A nanobody against an SMI1/KNR4 family protein, change by change

The target, an SMI1/KNR4 family protein from Gammaproteobacteria, or possibly one domain of it: MNFTHIEEYFLNKLPKAYREFMLEVGGGHFGDVFLYGVEDLIERNECYETKEYAPGWIAIGDDGGGRAIIISFSDDDPQVFIVDHGVMEPDEAEQVFDCFTSWKASYFSL

The starting binder, a nanobody of 114 residues: QVQLVESGGGLVQAEGSLRLSCLVSGDIKGLDLIGWYRQAPGKQREFVARIVGESRIKYADSVRGRFTISKDNSKKTLYLQMGSLQPEDTAVYYCRLREFGDYWGQGTQVTVSS

Predicted starting complex, target first:
Amino acid sequence: MNFTHIEEYFLNKLPKAYREFMLEVGGGHFGDVFLYGVEDLIERNECYETKEYAPGWIAIGDDGGGRAIIISFSDDDPQVFIVDHGVMEPDEAEQVFDCFTSWKASYFSL
Amino acid sequence: QVQLVESGGGLVQAEGSLRLSCLVSGDIKGLDLIGWYRQAPGKQREFVARIVGESRIKYADSVRGRFTISKDNSKKTLYLQMGSLQPEDTAVYYCRLREFGDYWGQGTQVTVSS
């Protein structure tokens, strides 16, 4: 599993907690959340235009109801947010967890 | 499970028009990231057009101005109106839905003769 291509696309390092989860488990369906696989991250974020609407953020999955799950590159264990796909602006996002590891421990509950 | 079924392909003369449809069935919440791709023989599948949310539309440069994408949420149907068709548009056209997964249709053949 290679994150270099993703980190070059975003010009940022993936948050440590997320990177470790993706190395150990990877994407998939977790309850009401779909987390993107490594192979899909760039293309999904191109579709949502994350670099334009949410510079410094990455969409890592969705809730199946038209909302993206986004995290910031600024922390190793970042807060978890949801935002309408049609918006994709962090200022419009709703925080759902204080950090990624707590969200993982909840089995990615929303 | 989610299924996507394309229709409306066929043989058409250059400068002609076709309208493709993609019926989405199964347990879905909406058509949030949905679009069209195409694959000509011996080539990689390429992006044609997509809709994100209710109104964010993007086209490949090669089809901009000639193709129009739209959807009808109540009918769970995606459309592609193709005008000014050229032989280079000959391909299998695929519908793709990316919401709570990644789903492809089986494709519909479009053949544009000179």
């Amino acid at each position: 599993m290679n994150f270099t291509h993703i980190e070059e696309y975003f010009l940022n390092k993936l948050p440590k907690a997320y990177r470790e989860f993706m190395l150990e488990v990877g994407g998939g369906h977790f309850g009401d959340v779909f987390l993107y696989g490594v192979e899909d991250l760039i293309e999904r974020n191109e579709c949502y235009e994350t670099k334009e609407y949410a510079p410094g953020w990455i969409a890592i999955g969705d809730d199946g109801g038209g909302r993206a799950i986004i995290i910031s590159f600024s922390d190793d264990d970042p807060q978890v947010f949801i935002v309408d796909h049609g918006v994709m602006e962090p200022d419009e996002a709703e925080q759902v967890f204080d950090c990624f590891t707590s969200w993982k421990a909840s089995y990615f509950s929303l | 499970q989610v299924q996507l079924v394309e229709s409306g392909g066929g043989l058409v003369q250059a400068e002609g028009s076709l309208r493709l449809s993609c019926l989405v069935s199964g347990d879905i919440k909406g058509l949030d990231l949905i679009g069209w791709y195409r694959q000509a023989p011996g080539k990689q599948r390429e992006f044609v057009a997509r809709i994100v949310g209710e109104s964010r539309i993007k086209y490949a440069d090669s089809v901009r101005g000639r193709f129009t994408i739209s959807k009808d949420n109540s009918k769970k149907t995606l459309y592609l109106q193709m005008g000014s068709l050229q032989p280079e548009d000959t391909a299998v056209y695929y519908c793709r839905l990316r919401e709570f997964g990644d789903y492809w249709g089986q494709g519909t053949q479009v053949t544009v003769s000179s």

The site on the target combined a helical stretch (E43, R44, C47, Y48 and nearby Y53), strand residues (H29, V33, F34, D62), a glycine-rich loop (D63 to G66) and a loop around H85. The nanobody reached it with all three binding loops, CDR1, CDR2 and CDR3. Numbering runs sequentially along each chain and follows no antibody scheme.

Nothing was measured in the lab: every structure and every outcome came from computational prediction. Each step made one change to the template, the best design up to that point, and was compared with it.

The first step was V52→F in CDR2, where the valine rested against the target's Y48 and H85. Predicted affinity decreased. The model could not place this variant reliably, so its contacts are unknown, but the ring may have been too large for the space between those residues. The starting design remained the template.

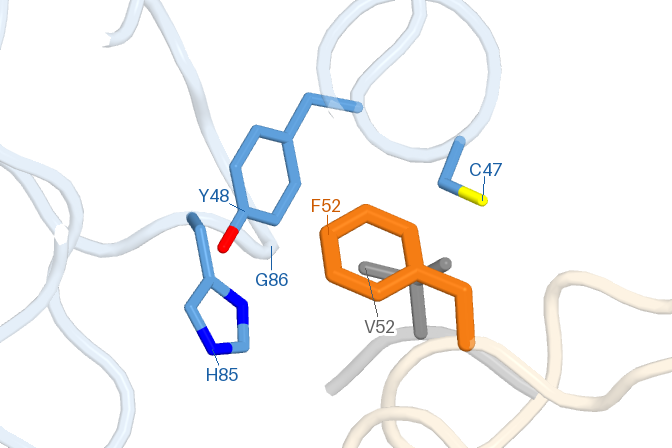
V52→F near target C47, Y48, H85 and G86, with the old side chain in gray, the new one in orange and target residues in blue. The close-ups each come from a single predicted structure, whose polar contacts are dashed; the text goes by what most predictions agree on, which may be fewer bonds.

Next came D32→Y in the binder's CDR1. The aspartate touched target G66 and hydrogen-bonded to H85, while lying near the negative charge of target D84. Predicted affinity increased greatly, and this variant became the template. The tyrosine lay against G65 and G66, and the binder's E99 gained a hydrogen bond to H85, though it also came near target D62. Glycines leave their backbone exposed, so a flat ring probably suited this surface, and removing the repulsion from D84 may have contributed.

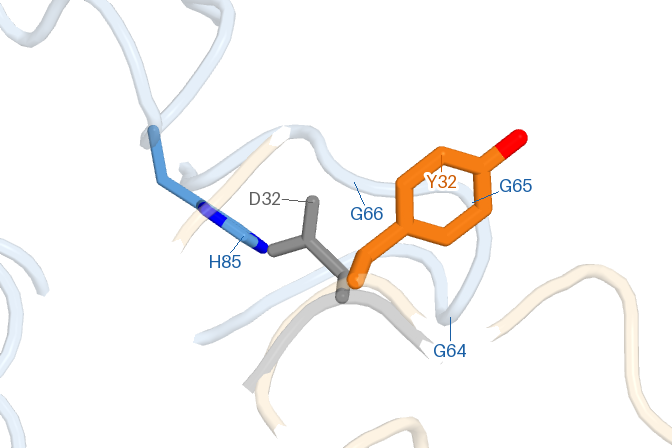
D32→Y beside target G64, G65, G66 and H85.

In CDR3, G101→D replaced a glycine whose backbone hydrogen-bonded to target R44. The change was expected to hurt and was dropped. The aspartate found no lasting partner, even with an arginine nearby. Binder E99 picked up a backbone bond to R44 but left G64, and binder L33 lost Y48, suggesting that a side chain here shifted the loop.

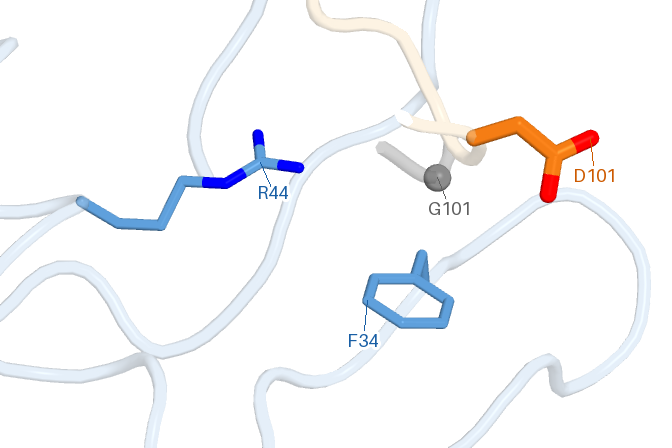
G101→D with target F34 and R44.

E99→D shortened a CDR3 side chain that touched target G64, hydrogen-bonded to H85 and the backbone of G66, and sat near the like-charged D62. This was predicted to be helpful, and it joined Y32 in the template. The aspartate gave up those hydrogen bonds while staying by G64 and D62, and the binder's R98 gained a backbone bond to R44. Perhaps the shorter residue let the loop settle against the helix.

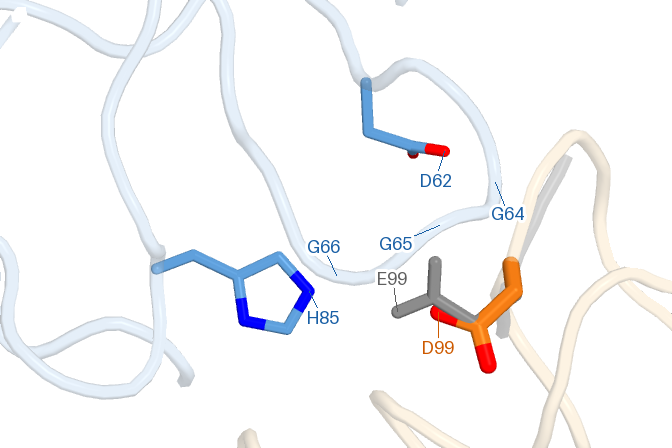
E99→D near target D62, G64 to G66 and H85.

G30→W put the largest side chain at a CDR1 position that only grazed target G64. Predicted affinity decreased sharply, and the glycine stayed. No dependable complex emerged. Glycine allows backbone angles that other residues resist, and CDR1 may have needed that freedom.

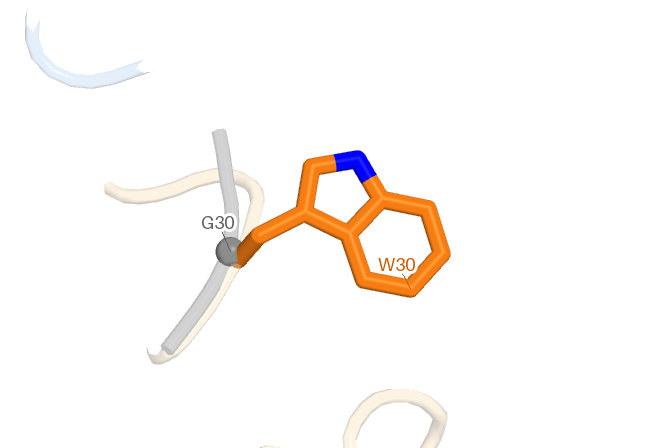
G30→W, with no target residue close enough to be drawn.

The following step, R56→H, concerned CDR2. In the template, the arginine hydrogen-bonded to the backbone of target Y48 and leaned on Y53. The change was predicted to be very harmful and was set aside. The binding arrangement became uncertain, possibly because histidine could not reproduce the arginine's reach and bonding geometry.

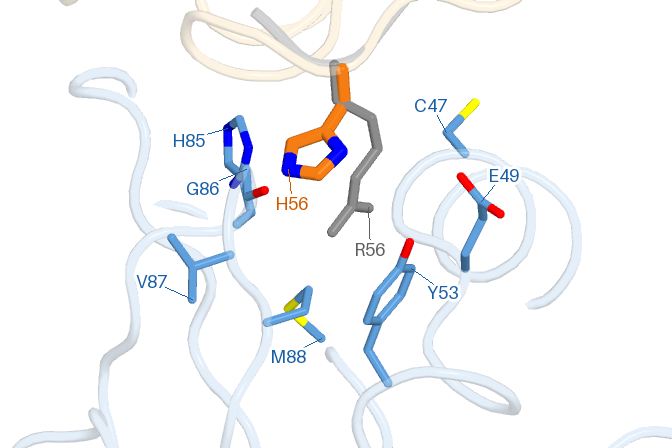
R56→H laid onto the earlier design's pose, near target E49, Y53, H85 and G86.

G30→F returned to the glycine at the edge of target G64. It was expected to hurt badly and was not kept. As with tryptophan, the model found no trustworthy placement. Both rings may have disturbed the loop, though neither showed whether a small side chain would fit.

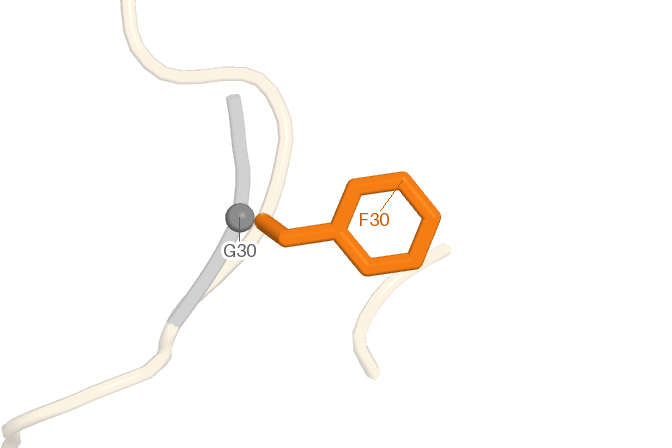
G30→F, with no target residue within drawing range.

With R56→S, a small hydroxyl replaced the arginine that reached target Y48 and Y53. Predicted affinity fell steeply, so the template was unchanged. The complex could not be modelled with confidence, and serine was probably too short to span the gap.

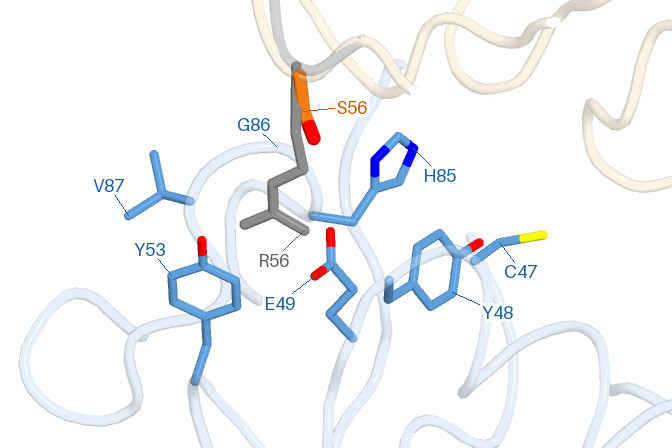
R56→S laid onto the earlier design's pose, near target Y48, E49, Y53 and H85.

Y32→I exchanged the ring lying on target G65 and G66 for a branched hydrocarbon. This was predicted to be strongly harmful, and the tyrosine was retained. The variant had no well-defined position on the target. Hydrophobicity alone seemed insufficient, perhaps because isoleucine offers no flat face to the glycines.

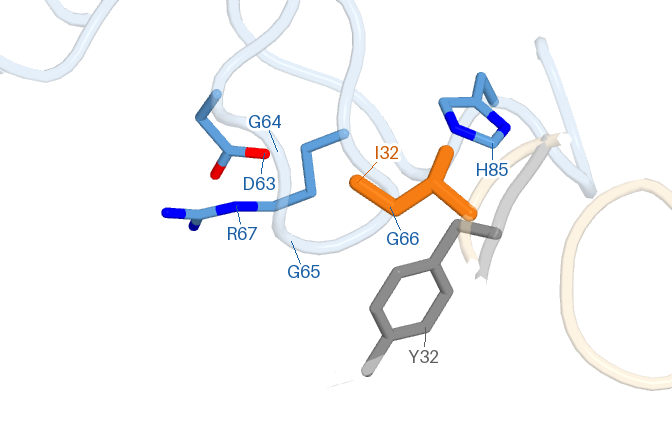
Y32→I laid onto the earlier design's pose, beside target G64 to G66 and H85.

R56→N tried an amide in place of the arginine bonded to the target's Y48 backbone. A large decrease in predicted affinity followed, and the change was discarded. Again the model gave no reliable complex. Asparagine can donate hydrogen bonds, but it lacks arginine's length and charge, either of which may have mattered.

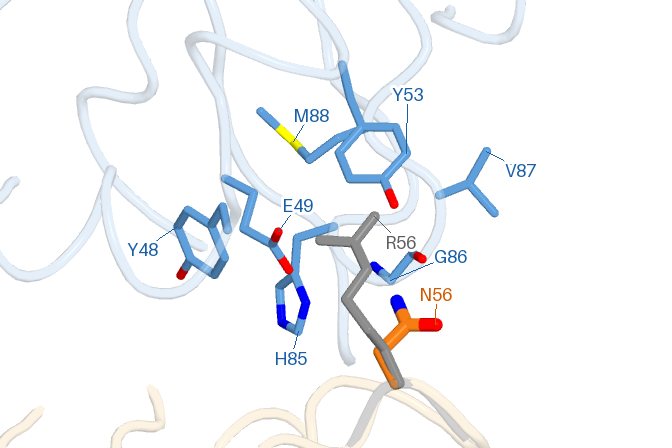
R56→N laid onto the earlier design's pose, near target Y48, E49, Y53 and H85.

R56→W offered a broad aromatic ring where the arginine met target Y48 and Y53. It was expected to hurt considerably and was rejected. With no credible placement to inspect, the cause was uncertain, but bulk apparently did not substitute for a flexible, charged side chain.

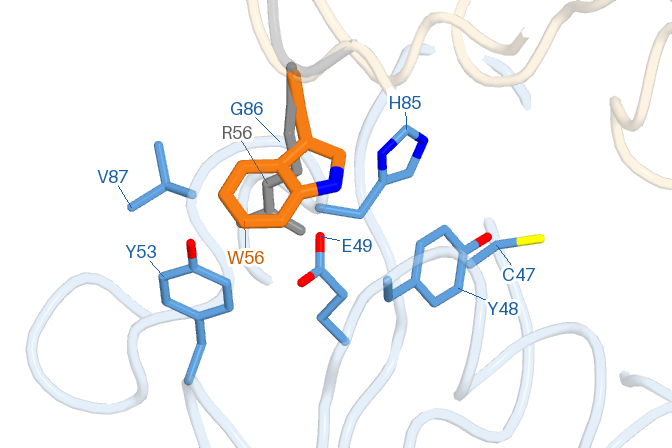
R56→W laid onto the earlier design's pose, near target Y48, E49, Y53 and H85.

R56→K kept a long, positive side chain at the same contact with target Y48 and Y53. Predicted affinity decreased greatly, and the arginine stayed. Lysine preserved both interactions and added G86, but in CDR3, F100 lost its backbone bond to target D62 and G101 lost its bond to R44. The local contacts did not explain the drop. Taken together, the replacements suggested that arginine's flat guanidinium group helped hold the whole binder in register.

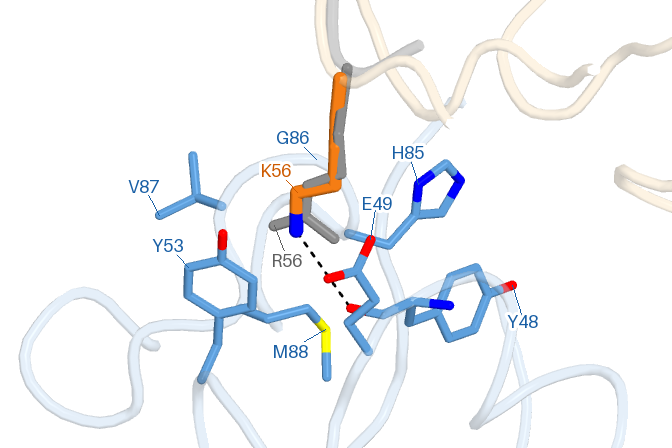
R56→K among target Y48, E49, Y53 and G86.

F100→M changed a CDR3 residue that nestled against the target's H29, D32, V33, F34 and G64, with backbone hydrogen bonds to H29 and D62. The change was predicted to be very harmful and was not adopted. Methionine kept the backbone bonds and most neighbors, losing side-chain contact with H29 and adding D63. A flexible chain probably filled this spot less well than a rigid ring.

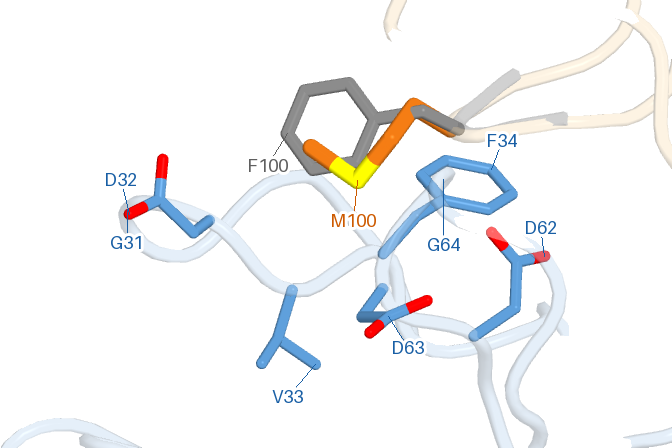
F100→M near target D32, V33, F34 and D62 to G64.

Y32→G removed the binder side chain that covered target G65 and G66. Predicted affinity dropped a long way, and the template kept its tyrosine. The glycine made a backbone hydrogen bond to H85, but the contact with the glycine loop disappeared, as did the backbone bond from binder R98 to R44. Since glycine is also uncharged, the earlier gain from tyrosine probably involved more than removing aspartate's charge.

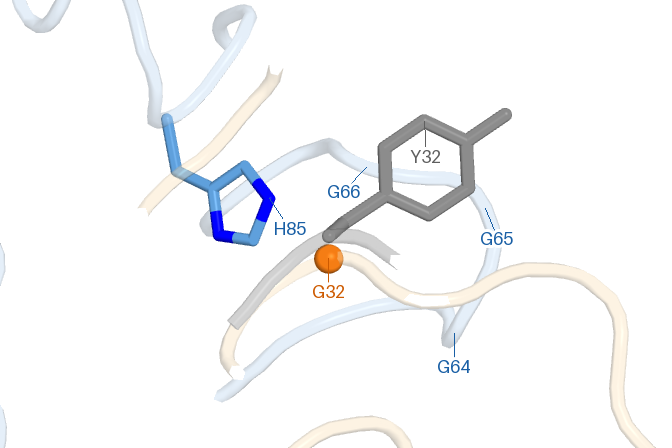
Y32→G beside target G64 to G66 and H85.

Y32→Q placed a neutral amide at that same contact with target G65 and G66. It was expected to hurt and was left behind, though the loss was smaller than with isoleucine or glycine. Glutamine still touched both glycines. Its planar tip may have partly imitated the ring while covering less surface.

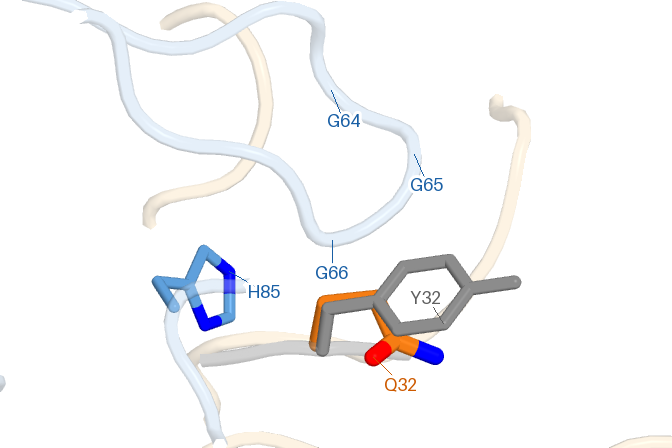
Y32→Q beside target G64 to G66 and H85.

In CDR2, G53→I added a branched side chain where the binder just brushed target H85 and G86. Predicted affinity decreased severely, so the glycine remained. The model could not settle on a complex. Isoleucine may have crowded the H85 loop or strained the CDR2 turn.

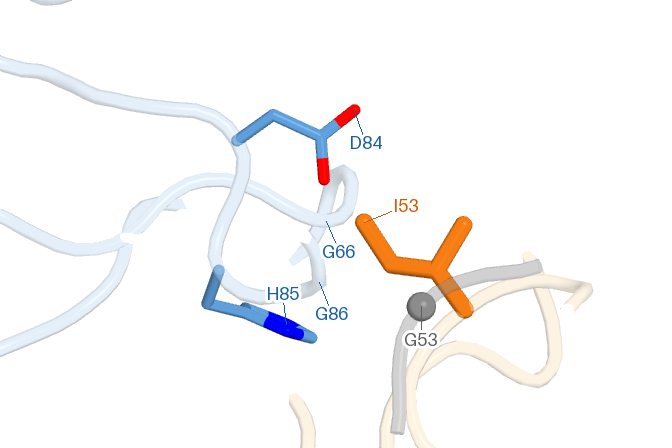
G53→I near target G66, D84, H85 and G86.

L33→P altered the CDR1 leucine that sat against target C47 and Y48. This was predicted to be highly harmful and was not carried forward. No reliable arrangement was found. Proline shortens the hydrophobic reach and constrains the backbone, which could also have displaced the neighboring Y32.

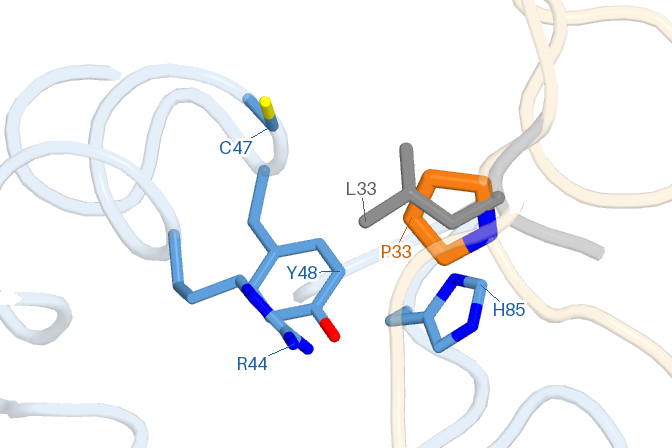
L33→P laid onto the earlier design's pose, near target R44, C47, Y48 and H85.

R98→M replaced a CDR3 arginine that formed a salt bridge with target E43, lay against R44 and made a backbone hydrogen bond to it. Predicted affinity increased greatly, and the change entered the template alongside Y32 and D99. Methionine kept the backbone bond and fitted against E43, R44 and C47. It probably gained nonpolar contact while removing a positive charge from beside R44. The lost salt bridge may have been dispensable because binder R96 also paired with E43.

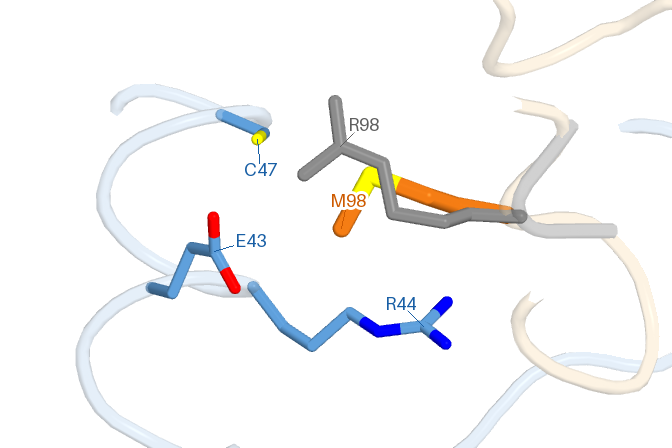
R98→M against target E43, R44 and C47.

F100→V shrank the residue that contacted the target's H29, D32, V33 and F34 and made backbone bonds to H29 and D62. It was expected to hurt a great deal and was dropped. Valine touched only G64, the backbone bonds vanished, and binder M98 lost E43. As with methionine, the likely cause was the missing ring, whose loss here seemed to unseat part of CDR3.

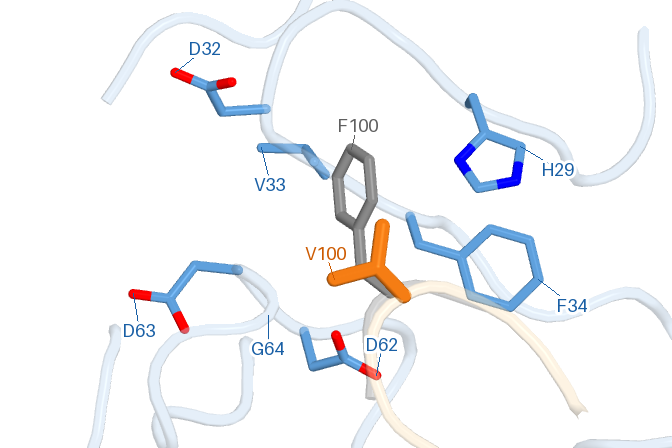
F100→V near target H29, D32, V33, F34 and D62 to G64.

The best design overall carried D32→Y + E99→D + R98→M. Its predicted affinity was far higher than that of the start, and its interface was modelled with confidence.

Its sequence: QVQLVESGGGLVQAEGSLRLSCLVSGDIKGLYLIGWYRQAPGKQREFVARIVGESRIKYADSVRGRFTISKDNSKKTLYLQMGSLQPEDTAVYYCRLMDFGDYWGQGTQVTVSS

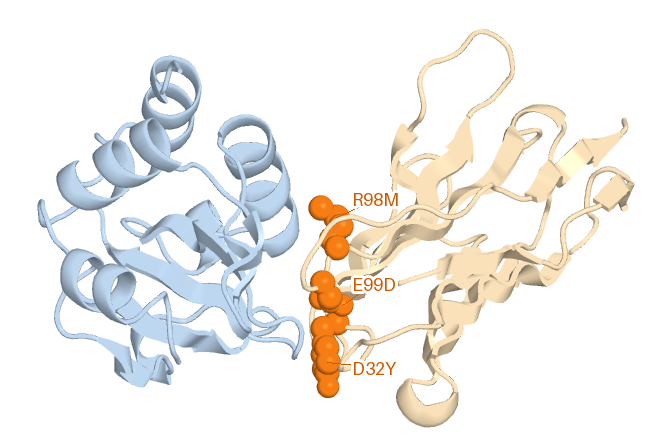
The final complex, with the target in pale blue, the binder in pale orange and the side chains that differ from the start as orange spheres.

For this target, the predictions favored aromatic rings at two binder positions: tyrosine at 32, over target G65 and G66, and phenylalanine at 100, against target H29, D32, V33 and F34. Along the helix they favored methionine over arginine at 98, with L33 and V52 supplying nonpolar contact around C47 and Y48. Position 56 called for arginine specifically, which in the final model bonded to the backbones of Y48 and H85, paired with E49 and touched Y53. At 99, aspartate was preferred to glutamate. Binder K29, R50 and R96 met target D63, C47 and E43 respectively, but were never varied.

The predictions argued against large side chains at binder G30, G53 and V52, aspartate at G101, proline at 33, and giving up either ring. They also cautioned against judging a design by its polar contacts alone, since each of the helpful changes surrendered a hydrogen bond or salt bridge.